The target was a DUF6876 domain-containing protein from Sporomusaceae: MKPKEEILDVLNNSVCTENYYKVSPIPGFPVITDGVLVLTEAADCYWLLDVIGSYQNNTKLDKNFQVWTLNVNTENNSAVIRGYNDTTLIVTQQIPCTDFPPEEVKLYLIDGVILLPSEY

The starting design was a minibinder of 71 residues: SARIIFKLEKDGKKIELSMNLDRFKKVLMKYYGVEDVVVDVDSEEFKRDIEFIKELLIKDGDEVLEVIIQN

Structure prediction before any mutation:
């Protein structure tokens, strides 16, 4: 787990991706960008990608453009994951305990690719 | 620790699946439906685990070009 400041640098300074990566052998699981890979390893957050992936069979989610957020309550180390079609809330999942360092993160899922907003 | 890398190709595009041992173990636990898996890269069981992951990737339409174990 990297310090919060280093994770925030990844979130803010990642630009156009050069490569794409699989993170699961599951058929239909989203691929990720360079920036998301660096984030995932820095913050030890493969579990977040697994949660997002687990919802991709939900027919209410827009396959072309989703917004995923994680909001962390640092007072009790709980969190909420939310999945949106653009601005319309579709998925809410409570996370009872996480040490994810930033209080929030936003990810886009566009045409089967998870990317950082800075990479968009 | 070790890293397992699957070099893949799909529709003329190259991509990889890269997992450290902890991630590889968790993926196997999910697919085998068990709460723990012992992963020993020198074992015959590990070779079968690699072939199982290859089968999943092939079902997703990937061609497996190479599997690399990095220590």
């Amino acid at each position: 787990m990297k310090p919060k400041e280093e994770i925030l640098d990844v979130l803010n300074n990642s630009v156009c991706t050069e490569n794409y990566y699989k993170v699961s052998p599951i058929p239909g699981f989203p691929v990720i960008t360079d920036g998301v890979l660096v984030l995932t390893e820095a913050a030890d957050c493969y579990w977040l990608l697994d949660v997002i992936g687990s919802y991709q069979n939900n027919t209410k989610l827009d396959k072309n453009f989703q917004v995923w957020t994680l909001n962390v309550n640092t007072e009790n180390n709980s969190a909420v994951i939310r999945g949106y079609n653009d601005t319309t809330l579709i998925v809410t999942q409570q996370i009872p305990c996480t040490d994810f360092p930033p209080e929030e993160v936003k990810l886009y899922l566009i045409d089967g690719v998870i990317l950082l907003p800075s990479e968009y | 620790s070790a890293r397992i890398i699957f070099k893949l190709e799909k529709d003329g595009k190259k991509i990889e699946l890269s997992m450290n041992l902890d991630r590889f173990k968790k993926v196997l636990m999910k697919y085998y439906g068990v709460e723990d898996v012992v992963v020993d890269v020198d074992s015959e069981e590990f070779k079968r685990d690699i072939e199982f992951i290859k089968e999943l990737l092939i079902k997703d339409g990937d061609e497996v070009l190479e599997v690399i174990i990095q220590n």

The site lay mostly on a target loop running from Tyr20 to Gly28, with the target's Val31 on a strand and its Tyr46 and Asp50 in helical structure. The binder faced it with two helices and residues from three strands. Every structure and binding effect described here was computed, and none was measured.

A script chose replacements in the binder, and each design was compared with its parent, the best design up to that point. A replacement was carried forward only if it ranked better.

## Leu17 to Gln

The first design changed Leu17 to Gln, on the binder's second strand, and it ranked far worse. The leucine had rested against the target's Lys22, Val23, Ser24 and Pro25. With glutamine, the complex could not be modelled reliably, so there were no new contacts to inspect. A polar amide probably made a poor substitute for a compact hydrophobic group against this loop.

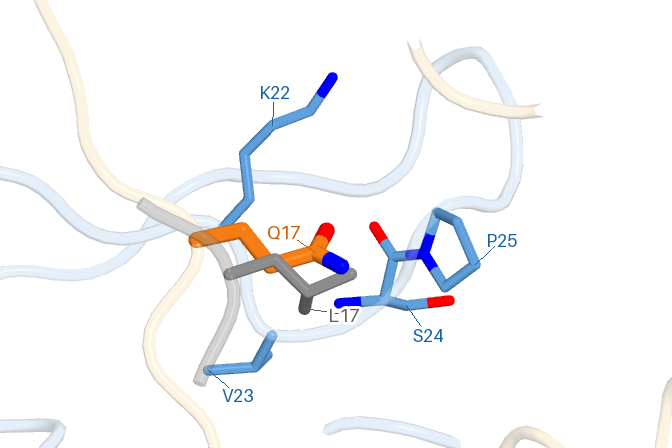
Leu17 to Gln, with the old side chain gray, the new one orange, and the target's Lys22, Val23, Ser24 and Pro25 blue. These views use one predicted model apiece and draw its polar contacts as dashes; a bond that most other predictions lack is treated as absent in the text.

## Asp62 to Tyr

On the third strand, Asp62 to Tyr was predicted to be harmless, though no improvement. The aspartate had formed a salt bridge with the target's Lys22. Tyrosine lay against that lysine instead, while the binder's Leu8 lost touch with it. Apparently this charge pair was dispensable, or the new packing made up for it.

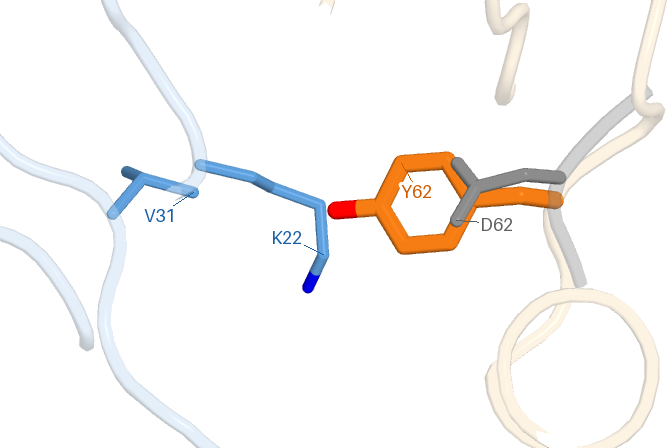
Asp62 to Tyr, beside the target's Lys22 and Val31.

## Glu16 to Phe

Changing Glu16 to Phe, on the second strand, lowered predicted affinity. The glutamate's backbone had hydrogen-bonded to that of the target's Lys22. Phenylalanine kept this bond, added another to the target's Tyr20, and touched its Asn19 and Tyr21. Meanwhile, the binder's Leu17 lost contact with the target's Pro25. That loss may have contributed, but in any case the added contacts did not make a better design.

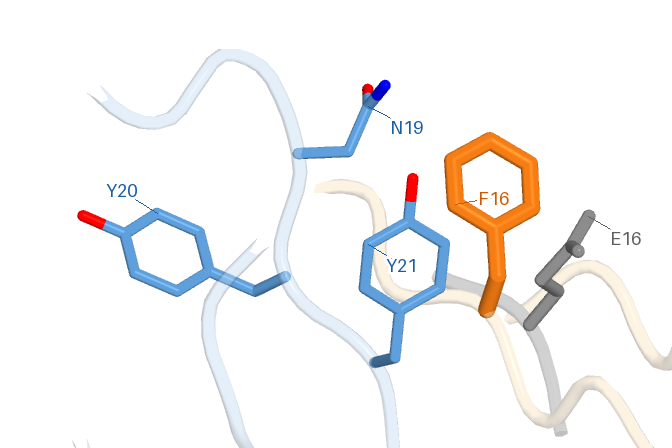
Glu16 to Phe, with the target's Asn19, Tyr20 and Tyr21.

## Asp60 to Ala

Asp60 to Ala, in the second helix, left the ranking about the same. The aspartate had made a salt bridge to the target's Lys22, touched its Pro27 and hydrogen-bonded to its Gly28 backbone. Alanine kept only the proline contact. Elsewhere, the binder's Ile15 reached the target's Lys22, and its Glu16 reached the target's Tyr21, which may have offset the lost polar bonds.

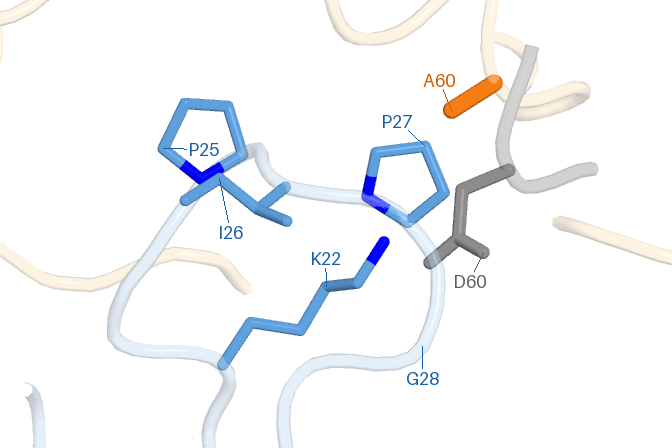
Asp60 to Ala, with the target's Lys22 and Pro25 through Gly28.

## Tyr31 to Glu

In the first helix, Tyr31 to Glu outperformed the parent in silico. Both side chains leaned on the target's Ile26, so the contacts did not explain the gain. Possibly glutamate's methylene groups supplied enough packing while its charged tip suited the surroundings better than a phenol ring. This design became the parent.

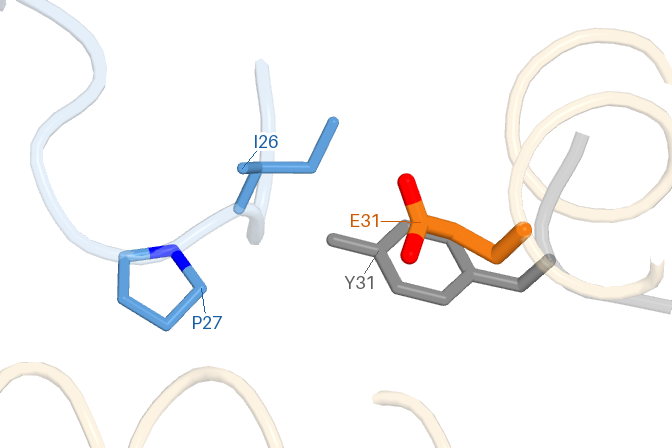
Tyr31 to Glu, near the target's Ile26 and Pro27.

## Ile15 to Trp

Back on the second strand, Ile15 to Trp ranked about level with the new parent. Isoleucine had touched the target's Tyr20, Tyr21 and Val31. Tryptophan held on to Tyr20 and Val31 and traded Tyr21 for the target's Lys22. This largely hydrophobic patch seemed able to accommodate a big ring without rewarding it.

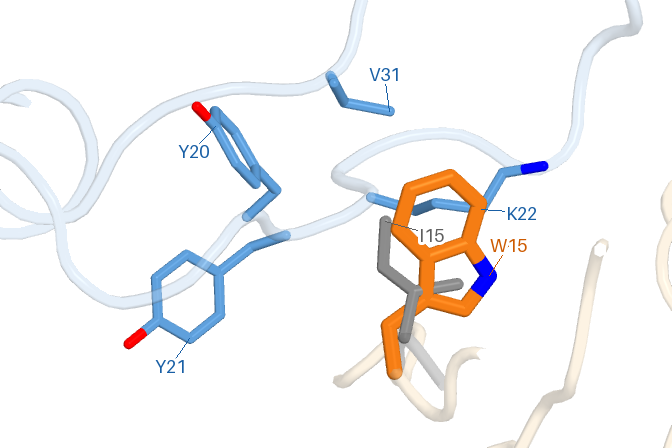
Ile15 to Trp, with the target's Tyr20, Tyr21, Lys22 and Val31.

## Asp62 to Glu

Lengthening Asp62 to Glu was expected neither to help nor to hurt. The salt bridge to the target's Lys22 survived, although the binder's Leu8 parted from that lysine and its Ile15 from the target's Val31. Together with the earlier tyrosine, this suggested a position tolerant of changes in both length and charge.

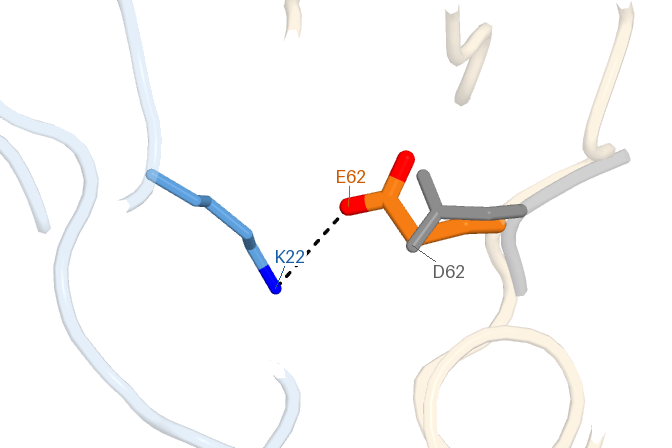
Asp62 to Glu, next to the target's Lys22.

## Glu31 to Asp

The next design shortened the binder's Glu31 to Asp, and it ranked worse. Aspartate still met the target's Ile26, and the binder's Tyr32 now joined it there. Negative charge alone therefore seemed insufficient to account for glutamate's advantage. The extra methylene may have given better packing or better placement of the charge, though the contacts did not settle this.

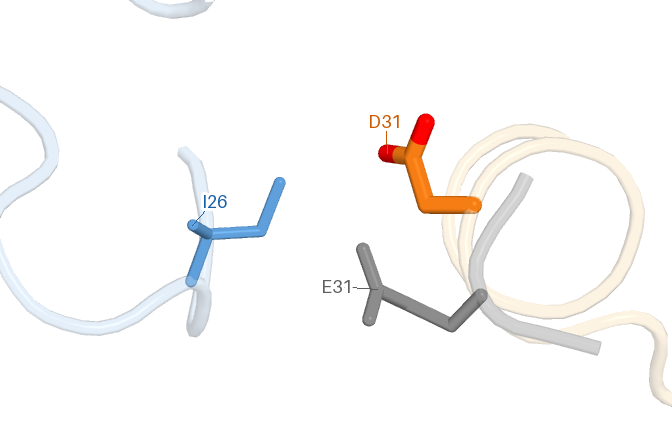
Glu31 to Asp, beside the target's Ile26.

## Asp60 to Thr

Asp60 to Thr was predicted to be harmful. Like alanine, threonine kept contact with the target's Pro27 while giving up the bonds to its Lys22 and Gly28. This time the binder's Glu31 also came away from the target's Ile26. Since alanine had been tolerated, albeit in an earlier parent, threonine's branched shape was a plausible source of the penalty.

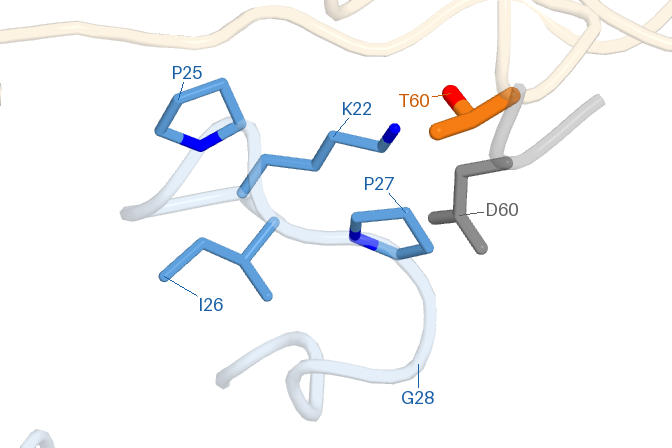
Asp60 to Thr, with the target's Lys22 and Pro25 through Gly28.

## Leu17 to Trp

With Leu17 to Trp, predicted affinity was far lower. Tryptophan touched the target's Lys22 and Pro25 but missed Val23 and Ser24, leucine's other partners. The binder's Arg23 lost its bonds to the target's Val23 and Asp50, and its Glu31 left the target's Ile26. New contacts with the target's Tyr20, including backbone hydrogen bonds, did not compensate. The bulky ring probably shifted the binder on the loop, so hydrophobic character alone appeared insufficient here.

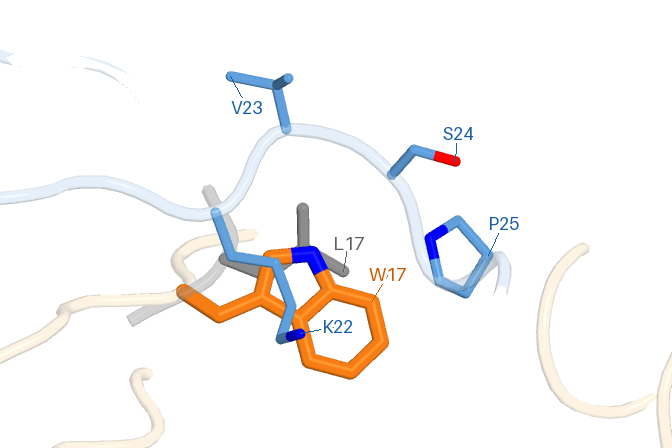
Leu17 to Trp, with the target's Lys22 through Pro25.

## Asp60 to Leu

Asp60 to Leu underperformed in silico by a wide margin. Again the contact with the target's Pro27 remained, and the bonds to its Lys22 and Gly28 disappeared. Alanine, threonine and leucine thus shared a contact yet fared progressively worse against their parents. The likely lesson was that this spot could spare its charge but took poorly to uncharged bulk.

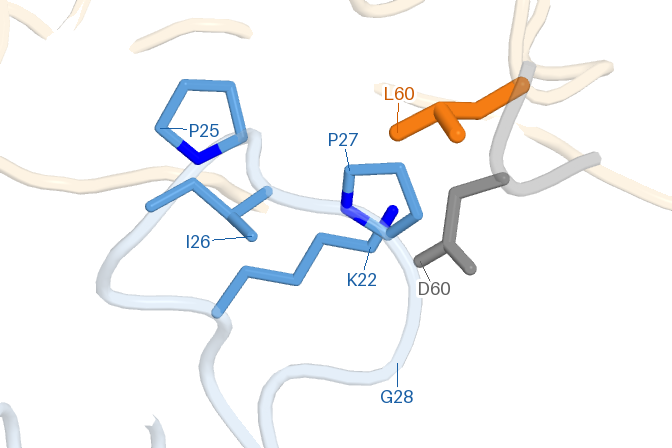
Asp60 to Leu, with the target's Lys22 and Pro25 through Gly28.

## Arg23 to Tyr

In the first helix, Arg23 to Tyr left predicted affinity essentially unchanged. Arginine had hydrogen-bonded to the target's Val23 backbone, lain against its Tyr46 and paired with its Asp50. Tyrosine kept the hydrogen bond and exchanged the rest for contact with the target's Pro25.

The binder's Lys13, Lys14 and Glu16 also engaged the target's Tyr20, while its Leu17 and Leu56 lost the target's Val23 and Pro25, respectively. Gains and losses seemed to balance.

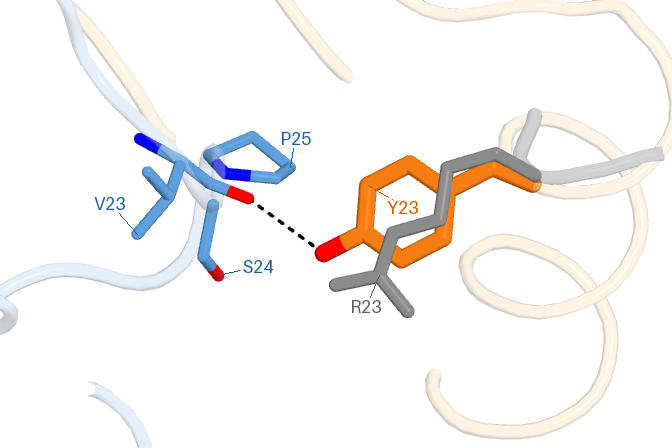
Arg23 to Tyr, with the old binder laid onto the new pose, near the target's Val23, Ser24 and Pro25.

## Ser18 to Gln

Ser18 to Gln, on the second strand, made no real difference to the ranking. Serine had only grazed the target's Lys22, and glutamine did no more. Exchanging polar side chains at the margin of the interface presumably left little to gain or lose.

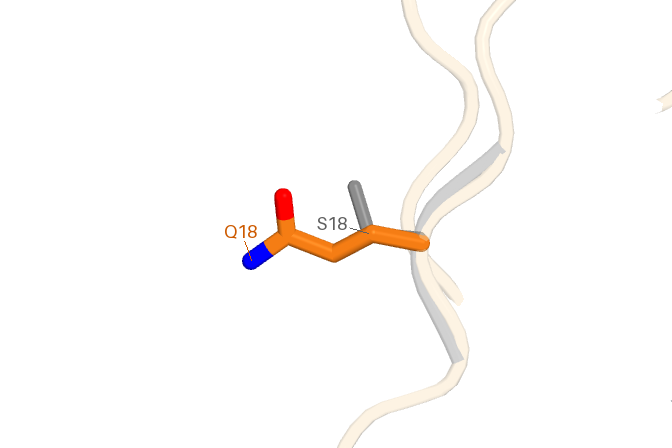
Ser18 to Gln, with no target residue near enough to be drawn.

## Met19 to Leu

One position along the strand, Met19 to Leu was predicted to be helpful. Methionine had made no consistent contact with the target, and leucine only brushed the target's Val23, hardly enough to explain the gain. The less flexible leucine may have steadied the binder's own packing behind the interface. This design, which also carried Glu31, became the parent.

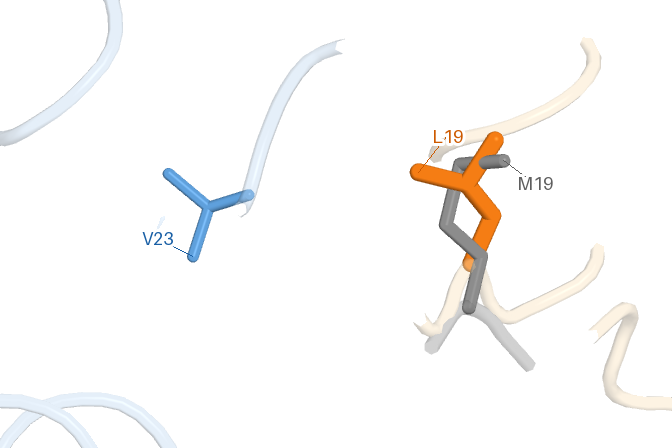
Met19 to Leu, near the target's Val23.

## Glu16 to Leu

Glu16 to Leu was expected to hurt binding. Leucine preserved the backbone bond to the target's Lys22, added one to its Tyr20 and touched its Tyr21, while the binder's Lys13 also reached Tyr20. As with phenylalanine, the extra contacts did not explain the lower ranking. Both replacements removed a charge, so glutamate may have contributed through solvation or longer-range attraction.

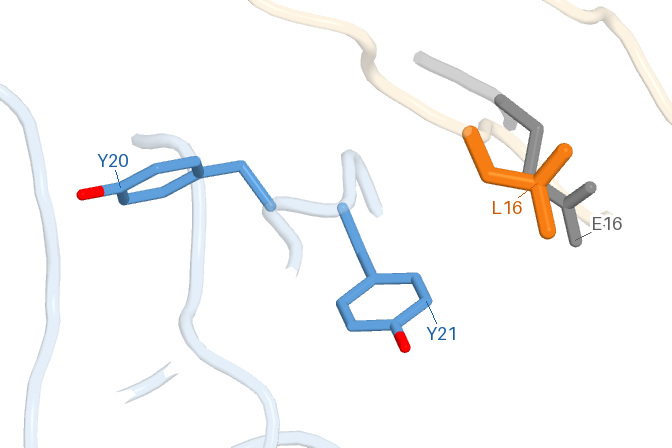
Glu16 to Leu, beside the target's Tyr20 and Tyr21.

## Leu57 to Phe

In the second helix, Leu57 to Phe ranked far worse than the parent. Both residues sat against the target's Lys22 and Pro25, and the only contact lost was between the binder's Leu56 and the target's Pro27. That was a small change for so large a penalty. Perhaps the broad, rigid ring fitted badly in a space that suited leucine.

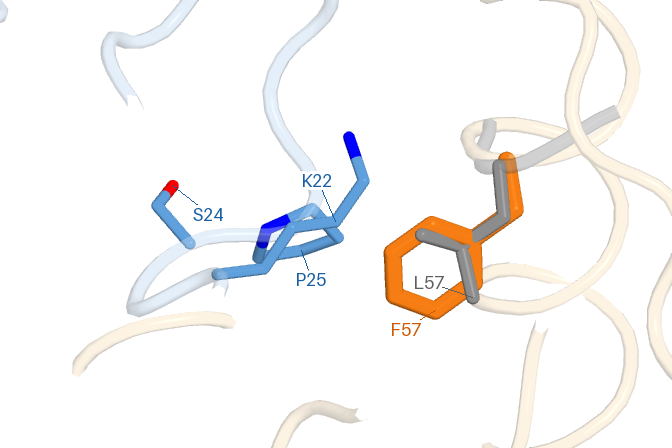
Leu57 to Phe, with the target's Lys22, Ser24 and Pro25.

## Leu57 to Tyr

Leu57 to Tyr was predicted to be very harmful. Where leucine had nestled against the target's Lys22 and Pro25, tyrosine yielded no trustworthy arrangement of the complex. Its contacts could not be read, but the result agreed with the idea that an aromatic ring was the wrong shape for this space.

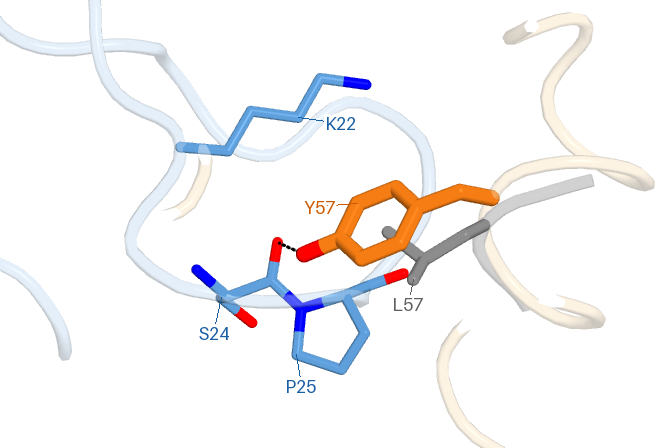
Leu57 to Tyr, with the target's Lys22, Ser24 and Pro25.

## Ile15 to Tyr

The design carrying Ile15 to Tyr underperformed in silico. In this parent, isoleucine reached the target's Tyr20, Tyr21, Lys22 and Val31, whereas tyrosine reached only Lys22. The tolerated tryptophan had retained Tyr20 and Val31, so losing the hydrophobic patch seemed a better explanation than size alone.

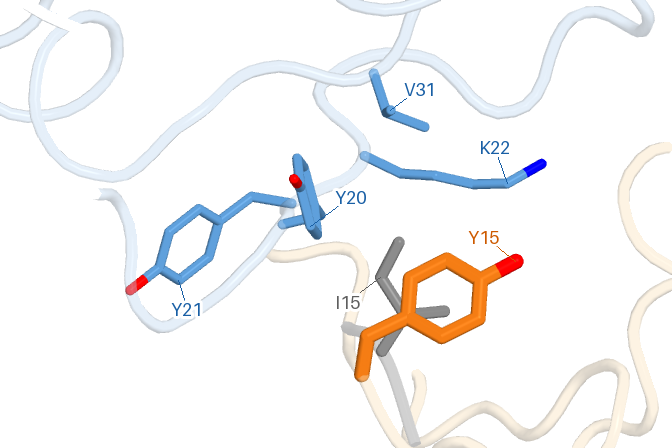
Ile15 to Tyr, with the target's Tyr20, Tyr21, Lys22 and Val31.

## Arg23 to Met

Changing Arg23 to Met gave lower predicted affinity. Methionine found no lasting partner, abandoning arginine's contacts with the target's Val23, Tyr46 and Asp50, although the binder's Lys13 and Glu16 picked up the target's Tyr20. Tyrosine had also given up the salt bridge, without a penalty, but had kept the hydrogen bond to the Val23 backbone. That bond, which methionine's side chain could not supply, may have been the more important feature.

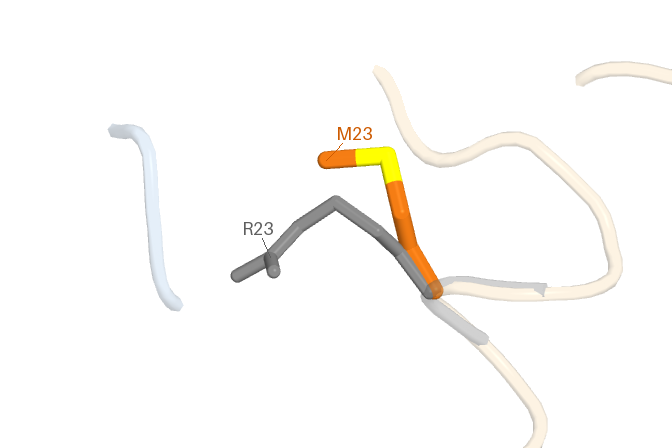
Arg23 to Met, with the old binder laid onto the new pose and no target residue close enough to be drawn.

## The final design and what the target favored

The best design carried Tyr31 to Glu and Met19 to Leu: SARIIFKLEKDGKKIELSLNLDRFKKVLMKEYGVEDVVVDVDSEEFKRDIEFIKELLIKDGDEVLEVIIQN

It ranked far better than the starting design, and its interface was predicted with confidence. In that model, the binder's Lys26 joined Arg23 in pairing with the target's Asp50.

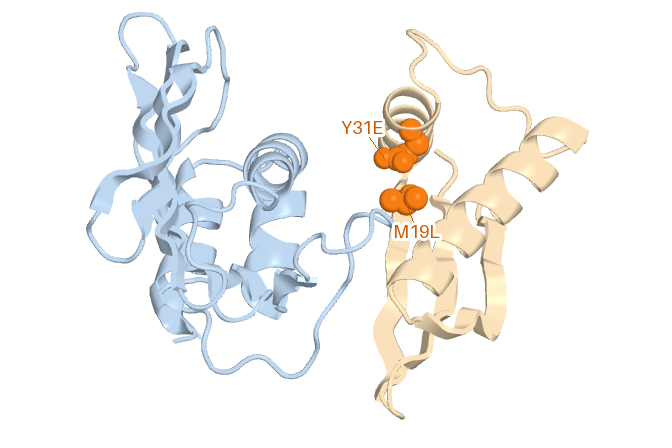
The final complex, with the target pale blue, the binder pale orange, and the changed side chains, Leu19 and Glu31, as orange spheres.

The predictions favored a binder that paired its second strand with the backbone of the target's Lys22 and surrounded the target's Pro25 with aliphatic side chains. The binder's Leu17 and Leu57 appeared central, supported by its Val27, Ile53 and Leu56, which were never varied. Binder position 15 did best with a hydrophobic group that reached the target's Tyr20 and Val31.

Around that core, binder position 23 seemed to need a hydrogen-bond donor for the target's Val23 backbone, with arginine or tyrosine serving. Position 60 accepted aspartate or the small alanine, while positions 18 and 62 tolerated what was tried. The gains came from glutamate at 31 and leucine at 19, neither of which added a substantial contact of its own.

The predictions argued most strongly against glutamine or tryptophan at binder position 17, aromatic rings at 57 and leucine at 60. They also disfavored threonine at 60, tyrosine at 15, methionine at 23, aspartate in place of Glu31, and hydrophobic replacements for Glu16, even though those last touched more of the target.